# Antibody variants against a stage 0 sporulation protein A homolog

The antibody covers a largely helical face of a bacterial stage 0 sporulation protein A homolog. Exposed nonpolar side chains lie among glutamates on this surface, and neighboring loops and strands form its edges.

Target sequence: MRILIAEDDFLSRKLIQKILLGYGKCDVVVDGVEAVESFILAHQEEEPYKLICLDIMMPRMDGTQALKKIREIEKQKGITEGERAKIIMTTALNDKETVMGSYNIGCDAYASKPLNIEKLHEVIGKLGFVKKE

Starting antibody Fv: VH: EVTLKESGPALVKPTQTLTLTCTFSGFSLSMDGVMIGWIRQPPGKALEWLANIRDEKYIYYNPSLKNRLTISKDTSKNQVVLTMTNMDPVDTATYYCARNRPSRVNVWGQGTMVTVSS VL: DIQMTQSPSSLSASVGDRVTITCLASEDIIMILAWYQQKPGKAPKLLIYAADYLKSGVPSRFSGSGSGTDYTLTISSLQPEDFATYYCQQYLSRQLTFGGGTKVEIK

Modelled complex:
């Protein structure tokens, strides 16, 4: 499967990429505008992302703005809630309002920073993805 | 510094095949995320997108020209080649190669004028 | 495909003027739009992407706005080097399409 990782912090980005390579092919971007543009390109390539990992705090366009734009694009393309990309938000902002806001916009899960390998695998597993060999 | 340079014939007769080469410097056509496109502009007219290539799996053509266009990548020469068959005087234009990011043009070549006449 | 209609096709303006150029899409392109500047005899260059994000190195007198089908490029105080033709482009669909262009002339 095809995976998008949007993370501006180098160490977090490398850790997330290392973990997610166990599930599929990863594309990596460093801001929310690139995340939206890569999402569009993947649809043009007829291989849309099945899993997207978005950091909330990113330059130019933050992760919640990117999430909102991605869900708007899916709606315009006629993609149903059962068919849409699974989106994990990653955040150092562990407050209730931030997490609730992301779910209201349409994320499927969250993972708090600092990221831990076992927690991220657990979150991915709850979304129905299995590690490849 | 990234630069792109188009090369090919300045004059082509109707029905002939046009071959244009884009040569890159300042970066490698390594396969990670580099998308190359071709755009043309008839004299005094608007820009028209022709084709994009990332690799042999991800090739996209303007549907109105699809049967006339072939785009390929030669990473050993750091080149992208566009071939357009059955040229007609309406195809007279400046032809630009471009590096895209991801689908919008980030860097343009300086362009090459191609005239199609008998 | 998504058609892009630019207006006006040309305009005359003086140095210091505020200039606006409009681009209409035939359907909602959800801000997936770029603006390019082209000077005579030169290749175009990117000014704005994602409707309102300024490319690095582009002067702050350039700005983009809009949503849905209606988009605008604004030059807040026209400079001598801004006399050029401007193109919009949607990149939401696989069929990339450009507007017809707007020529900005000194007068």
């Amino acid at each position: 499967m095809r995976i998008l990782i949007a993370e501006d912090d180098f160490l977090s980005r490398k850790l997330i990429q290392k973990i997610l390579l166990g599930y599929g092919k990863c594309d990596v971007v460093v801001d929310g505008v690139e995340a939206v543009e890569s999402f569009i390109l993947a649809h043009q390539e007829e291989e849309p992302y099945k899993l997207i990992c978005l950091d909330i705090m990113m330059p130019r366009m933050d992760g919640t703005q990117a999430l909102k734009k991605i869900r708007e694009i899916e709606k315009q393309k006629g993609i149903t809630e059962g068919e849409r990309a699974k989106i994990i938000m990653t955040t150092a902002l562990n407050d209730k309002e931030t997490v609730m806001g992301s779910y209201n916009i349409g994320c499927d899960a969250y993972a708090s920073k600092p990221l831990n390998i076992e927690k991220l695998h657990e979150v991915i597993g709850k979304l129905g993805f299995v590690k490849k060999e | 510094e990234v630069t792109l340079k188009e090369s090919g014939p300045a004059l082509v007769k109707p029905t002939q095949t046009l071959t244009l080469t884009c040569t890159f410097s300042g970066f490698s056509l390594s396969m990670d995320g580099v998308m190359i496109g071709w755009i043309r502009q008839p004299p005094g007219k608007a820009l028209e997108w022709l084709a994009n290539i990332r690799d042999e799996k991800y090739i996209y053509y303007n549907p109105s020209l699809k049967n006339r266009l072939t785009i390929s990548k030669d990473t050993s020469k750091n080149q992208v080649v566009l071939t357009m068959t059955n040229m007609d005087p309406v195809d007279t234009a400046t032809y630009y190669c471009a590096r895209n990011r991801p689908s919008r043009v980030n860097v343009w070549g300086q362009g090459t004028m191609v005239t199609v006449s008998s | 495909d998504i058609q892009m209609t630019q207006s006006p096709s040309s305009l005359s303006a003086s140095v210091g003027d505020r200039v606006t150029i409009t681009c209409l899409a035939s359907e909602d392109i959800i801000m997936i739009l770029a603006w390019y500047q082209q000077k005579p005899g030169k290749a175009p260059k990117l000014l704005i992407y994602a409707a309102d994000y300024l490319k690095s190195g582009v002067p702050s007198r350039f700005s983009g706005s809009g949503s849905g089908t209606d988009y605008t490029l604004t030059i807040s105080s026209l400079q001598p080097e801004d006399f050029a033709t401007y193109y919009c482009q949607q990149y939401l669909s696989r069929q990339l399409t450009f507007g017809g262009g707007t020529k900005v002339e000194i007068k």

Antibody residues are marked HC for heavy chain or LC for light chain, and numbered sequentially along each. Each step makes one mutation in the template, the best design so far, and is compared with it. All structures and binding effects here come from computation rather than measurement.

1. Should we worry that LC L92F might wreck binding? No, it is predicted to enhance it greatly. In CDR-L3, LC Leu92 rests against target Ile40. Phenylalanine keeps that contact and adds a backbone hydrogen bond to target Gln44, while CDR-L1 gains packing against target Glu72 and Gln76. The broad ring may seat the light chain better on this helix. The mutation joins the template.

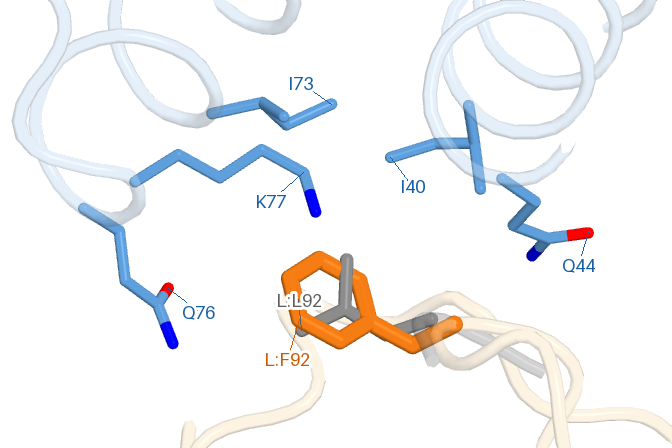
LC L92F, with the old side chain in gray, the new one in orange, and target residues including Ile40 and Gln44 in blue. Throughout, dashed lines are the polar contacts of just the one model drawn; the discussion ignores those that don't recur across predictions.

2. Is binding stronger or weaker with LC Y53W? Weaker, by prediction. LC Tyr53, in CDR-L2, lies against target Val33, Arg60 and Met61. Tryptophan holds on to the valine and methionine but loses the arginine, suggesting that its larger ring system fits this spot less well. Tyrosine stays.

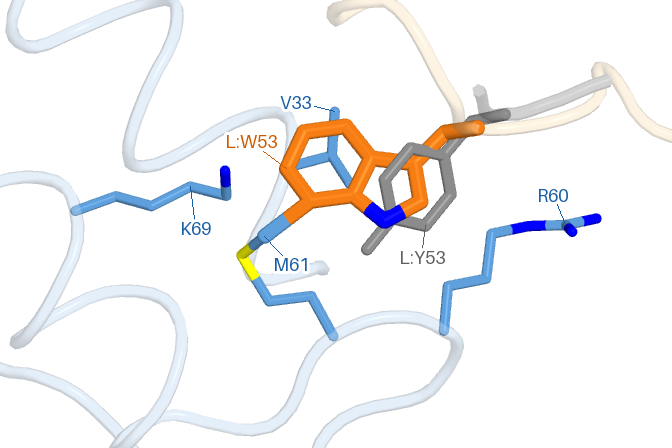
LC Y53W beside target Val33, Arg60 and Met61.

3. Does LC Y91N improve recognition of the target? No, predicted recognition worsens. LC Tyr91, in CDR-L3, both leans on target Glu37 and hydrogen-bonds to it. Asparagine, probably too short to do the same, only grazes target Leu41. The antibody shifts, gaining some heavy-chain contacts but losing the one between HC Met35 and target Leu41. The template is unchanged.

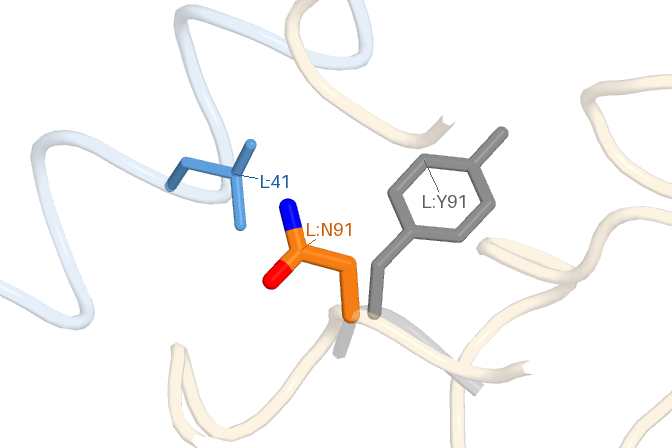
LC Y91N near target Leu41, with the old antibody laid onto the new pose.

4. Is LC I30T a threat to binding? No, the prediction is that it helps. LC Ile30, in CDR-L1, touches target Glu72, Ile73 and Gln76, and threonine keeps only the glutamine contact at this step. A smaller, polar side chain may suit this fairly polar edge, though the contacts alone don't explain the gain. The mutation is carried forward.

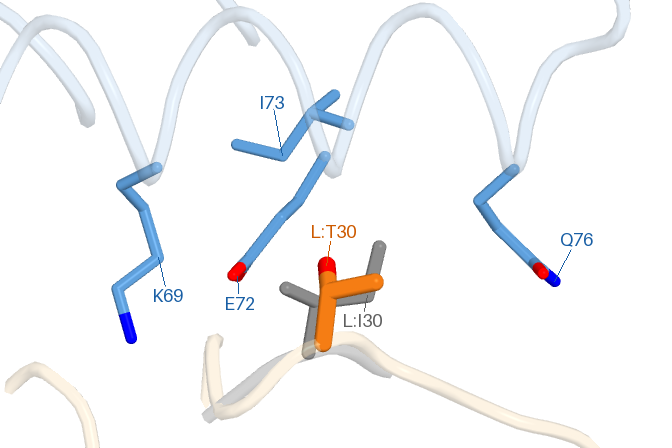
LC I30T with target Lys69, Glu72, Ile73 and Gln76.

5. Which word fits binding after LC I32Y, stronger or weaker? Weaker, and by a wide predicted margin. LC Ile32, in CDR-L1, sits against target Ile40. Tyrosine also reaches target Glu37, but the antibody moves, and CDR-L1 lets go of target Gln76 as the heavy chain picks up contacts. The ring may be too bulky here. Isoleucine remains.

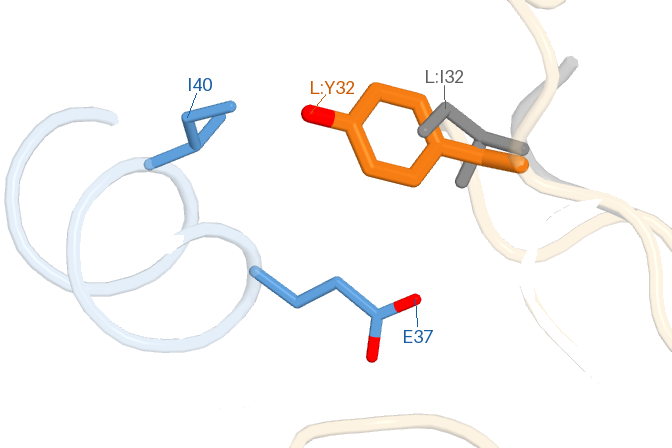
LC I32Y beside target Glu37 and Ile40, with the old antibody laid onto the new pose.

6. Does LC R94L bring better recognition? Yes, computed recognition improves. LC Arg94, in CDR-L3, contacts target Gln44 and forms a salt bridge with target Glu46. Leucine gives up the bridge and nestles against target Gln44 and Glu45, plausibly covering their nonpolar stems. HC Tyr60 gains a hydrogen bond to target Glu45, although CDR-L1 loses target Gln76. The template takes the leucine.

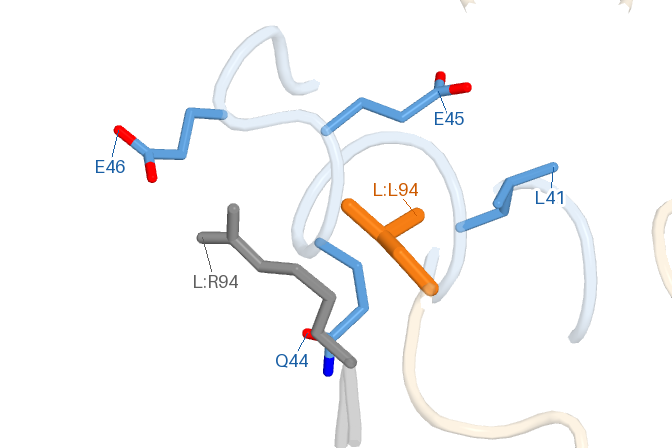
LC R94L among target Leu41, Gln44, Glu45 and Glu46.

7. Should we fear for binding with LC L94G? Yes, it is predicted to worsen sharply. Without a side chain, the position no longer covers target Gln44 and Glu45 and only brushes target Leu41. HC Ser103 also loses its contact with that leucine. Lost packing, perhaps with a floppier loop, is the likely cost. LC Leu94 stays.

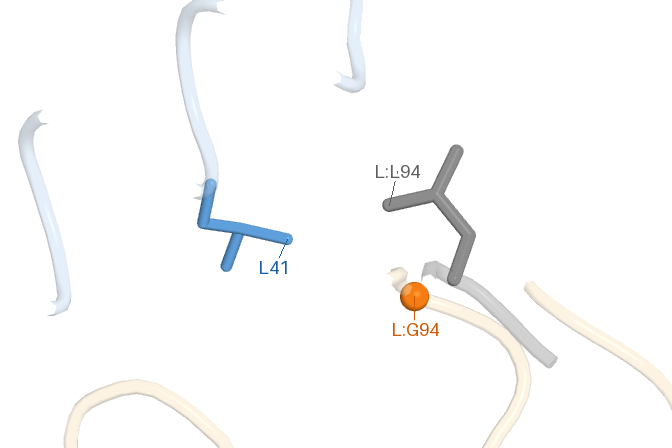
LC L94G near target Leu41, with the old antibody laid onto the new pose.

8. Does LC F92I make binding stronger or weaker? Weaker, as modelled. Isoleucine makes a backbone hydrogen bond to target Gln44 but lacks the ring's contact with target Ile40. Despite new heavy-chain contacts, LC Ile32 also leaves target Ile40, and HC Arg104 loses its salt bridge to target Glu37. With leucine and isoleucine both trailing phenylalanine, shape seems to matter beyond greasiness. The ring is retained.

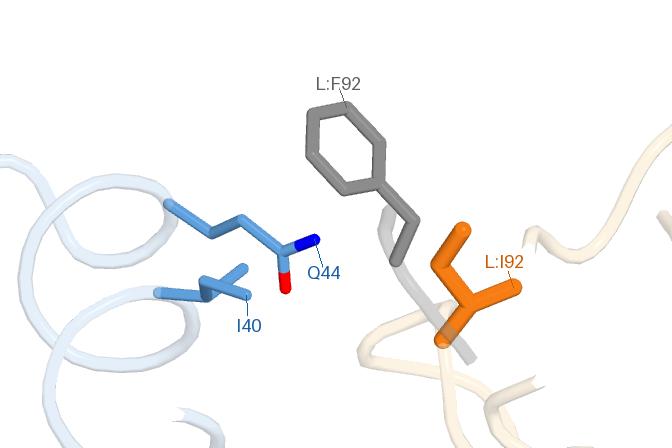
LC F92I with target Ile40 and Gln44.

9. Is the target better recognized with HC V105I? Yes, recognition is predicted to improve. Neither valine nor isoleucine makes lasting contact with the target from this CDR-H3 position, and HC Arg101 loses its salt bridge to target Glu34. The contacts don't account for the gain, though the extra methyl group might support the loop from within. The mutation enters the template.

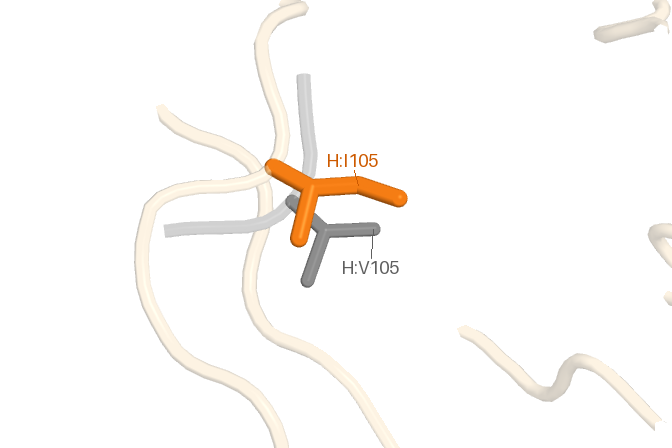
HC V105I, with no target residue close enough to be drawn.

10. Might LC I32Y harm binding in the updated template? Yes, predicted binding falls steeply again. Where isoleucine touches target Ile40, tyrosine also meets target Glu37. The heavy chain gains salt bridges, but LC Thr30, Phe92 and Leu94 lose their respective contacts with target Ile73, Ile40 and Glu45. In both templates, the added bulk appears to unsettle neighboring packing. The mutation is dropped.

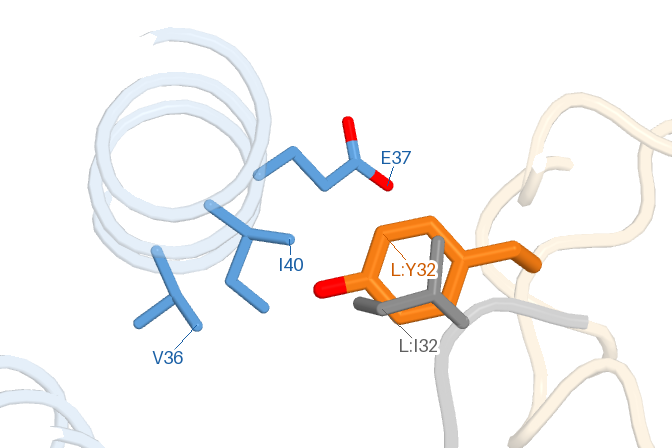
LC I32Y with target Val36, Glu37 and Ile40.

11. Stronger or weaker: how does the LC Y91H variant bind? Far more weakly, by prediction. Tyrosine supplies packing and a hydrogen bond at target Glu37, whereas the histidine variant cannot be placed reliably on the target, leaving its contacts unknown. Together with the asparagine result, this suggests that tyrosine's reach and hydroxyl matter. The template keeps it.

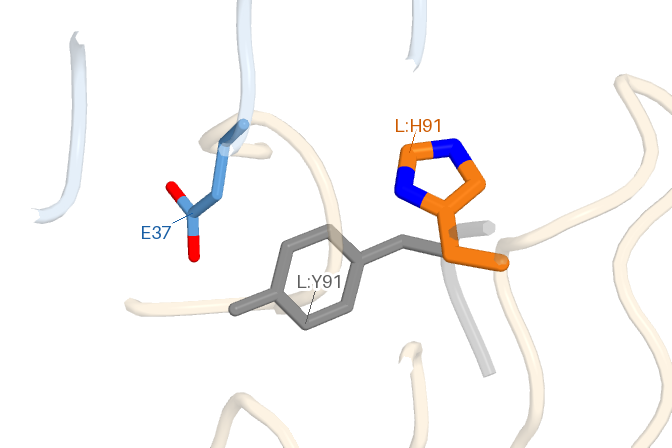
LC Y91H beside target Glu37.

12. Does HC P102R confer improved recognition? No, computed recognition is much worse. In CDR-H3, HC Pro102 lies against target Glu34, Glu37 and Ser38. Arginine keeps those contacts, reaches target Leu41, forms salt bridges with the glutamates and hydrogen-bonds to the serine. However, HC Tyr60 and LC Leu94 both lose target Glu45. Those losses, or the loss of proline's rigidity, may outweigh the charge pairing. Proline stays.

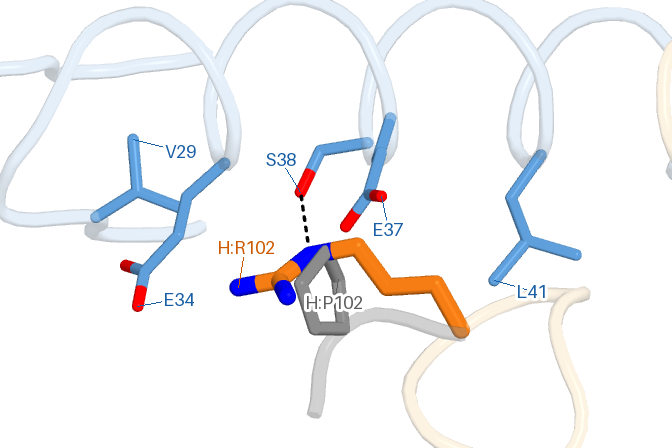
HC P102R among target Glu34, Glu37, Ser38 and Leu41.

13. Is there reason to worry about LC Y49L? Yes, binding is expected to weaken. LC Tyr49 is a framework residue that rests on target Val33. Leucine only skims target Val33, Glu37 and Arg60, and HC Arg104 ends up near the like charge of target Arg60. Shorter reach and some repulsion could both contribute. Tyrosine is kept.

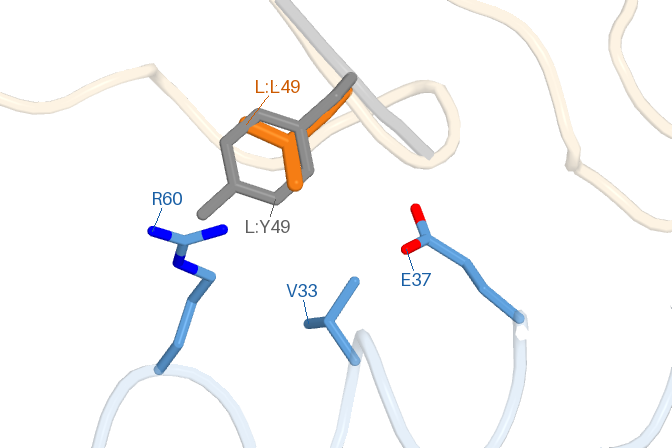
LC Y49L with target Val33, Glu37 and Arg60.

14. Would you pick stronger or weaker for HC R104Y? Weaker, with a large predicted loss. HC Arg104, in CDR-H3, forms a salt bridge with target Glu37, which neutral tyrosine cannot replace. No dependable bound arrangement emerges for the variant, so the missing charge is only a likely explanation. Arginine remains.

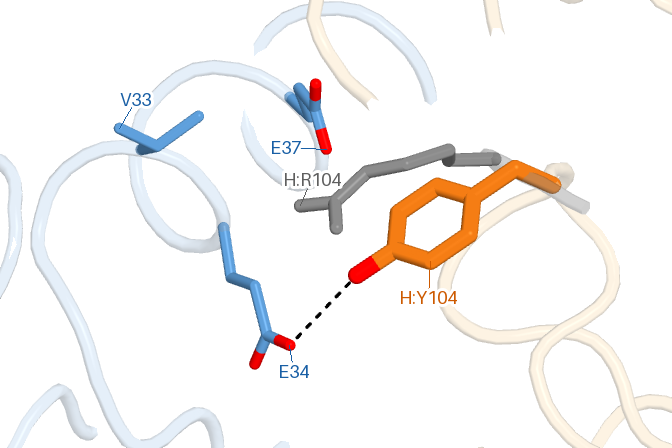
HC R104Y near target Val33, Glu34 and Glu37.

15. Does recognition improve with HC R54P? No, it is predicted to worsen greatly. HC Arg54, in CDR-H2, makes a salt bridge with target Glu45 despite sitting near the positive target Arg2. Proline finds no stable contact, HC Tyr58 loses its hydrogen bond to target Glu47, and HC Pro102 leaves target Glu34. Besides removing the charge, proline may distort the loop. The template stands.

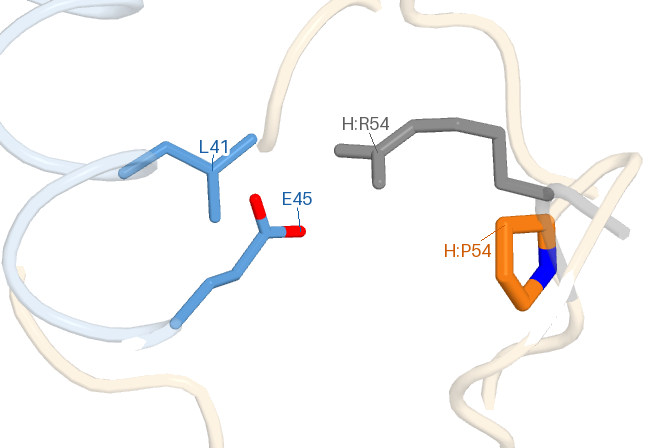
HC R54P with target Leu41 and Glu45.

16. Could HC S30D spoil binding? No, predicted binding is about the same. Neither serine nor aspartate engages the target consistently from this CDR-H1 position, so the added negative charge probably has little to act on. Serine stays.

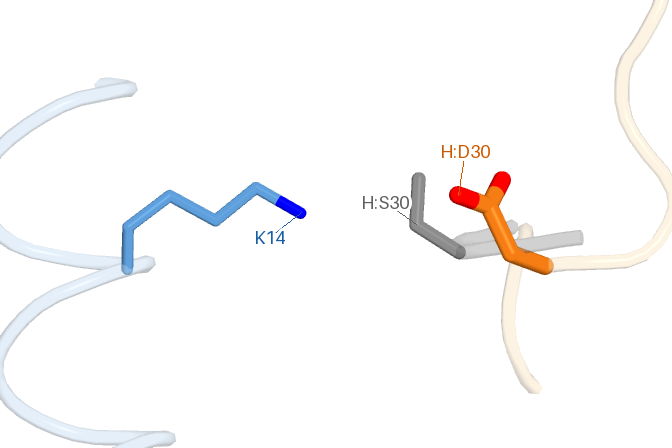
HC S30D with target Lys14.

17. Is HC S103G a move toward stronger or weaker binding? Much weaker, according to the prediction. HC Ser103, in CDR-H3, touches target Leu41, while glycine makes no lasting contact. HC Pro102 also slips off target Glu34 and Ser38, and LC Thr30 off target Ile73. Glycine's flexibility may loosen the loop. The mutation is left out.

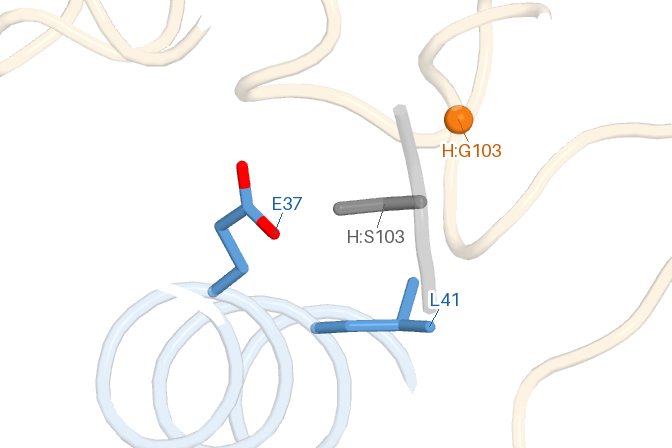
HC S103G beside target Glu37 and Leu41.

The best design in the series carries LC I30T, LC L92F, LC R94L and HC V105I. It is predicted to bind far better than the start, and its interface is modelled with confidence.

Final sequence: VH: EVTLKESGPALVKPTQTLTLTCTFSGFSLSMDGVMIGWIRQPPGKALEWLANIRDEKYIYYNPSLKNRLTISKDTSKNQVVLTMTNMDPVDTATYYCARNRPSRINVWGQGTMVTVSS VL: DIQMTQSPSSLSASVGDRVTITCLASEDITMILAWYQQKPGKAPKLLIYAADYLKSGVPSRFSGSGSGTDYTLTISSLQPEDFATYYCQQYFSLQLTFGGGTKVEIK

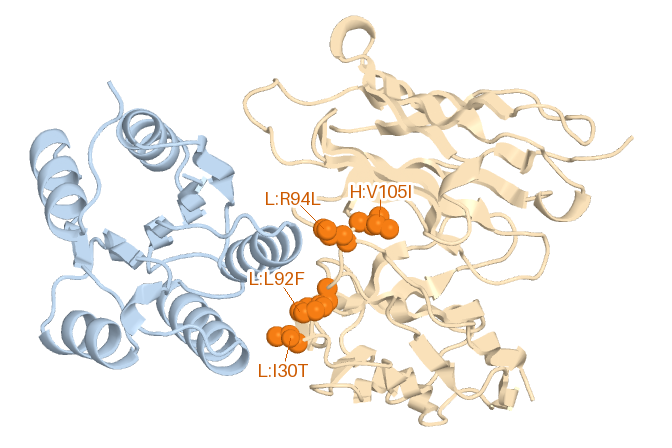
The whole final complex, with the target in pale blue, the antibody in pale orange, and side chains that differ from the start as orange spheres.

So what does this target want from a binder? The predictions favor well-placed partners for its glutamates. Target Glu37 takes a positive charge from HC Arg104 and a hydrogen-bonding ring from LC Tyr91. Target Glu45 and Glu47 pair with HC Arg54 and Lys57, backed by HC Tyr58 and Tyr60, though of that group only the arginine is tested here.

They also favor packing of a particular size: compact LC Ile32 and aromatic LC Phe92 on target Ile40, nonpolar LC Leu94 along target Gln44 and Glu45, and LC Tyr49 and Tyr53 around target Val33. Small HC Pro102 and Ser103 lie along the helix, with the serine joining HC Met35 at target Leu41. LC Thr30 and HC Ile105 are preferred for less clear reasons.

The predictions argue against extra bulk at LC 32 or 53, smaller replacements for the tyrosines at LC 49 and 91, glycine at LC 94 or HC 103, and giving up the arginines at HC 54 and 104. They also caution against chasing salt bridges at the expense of fit: even on this acidic surface, arginine trails leucine at LC 94 and proline at HC 102.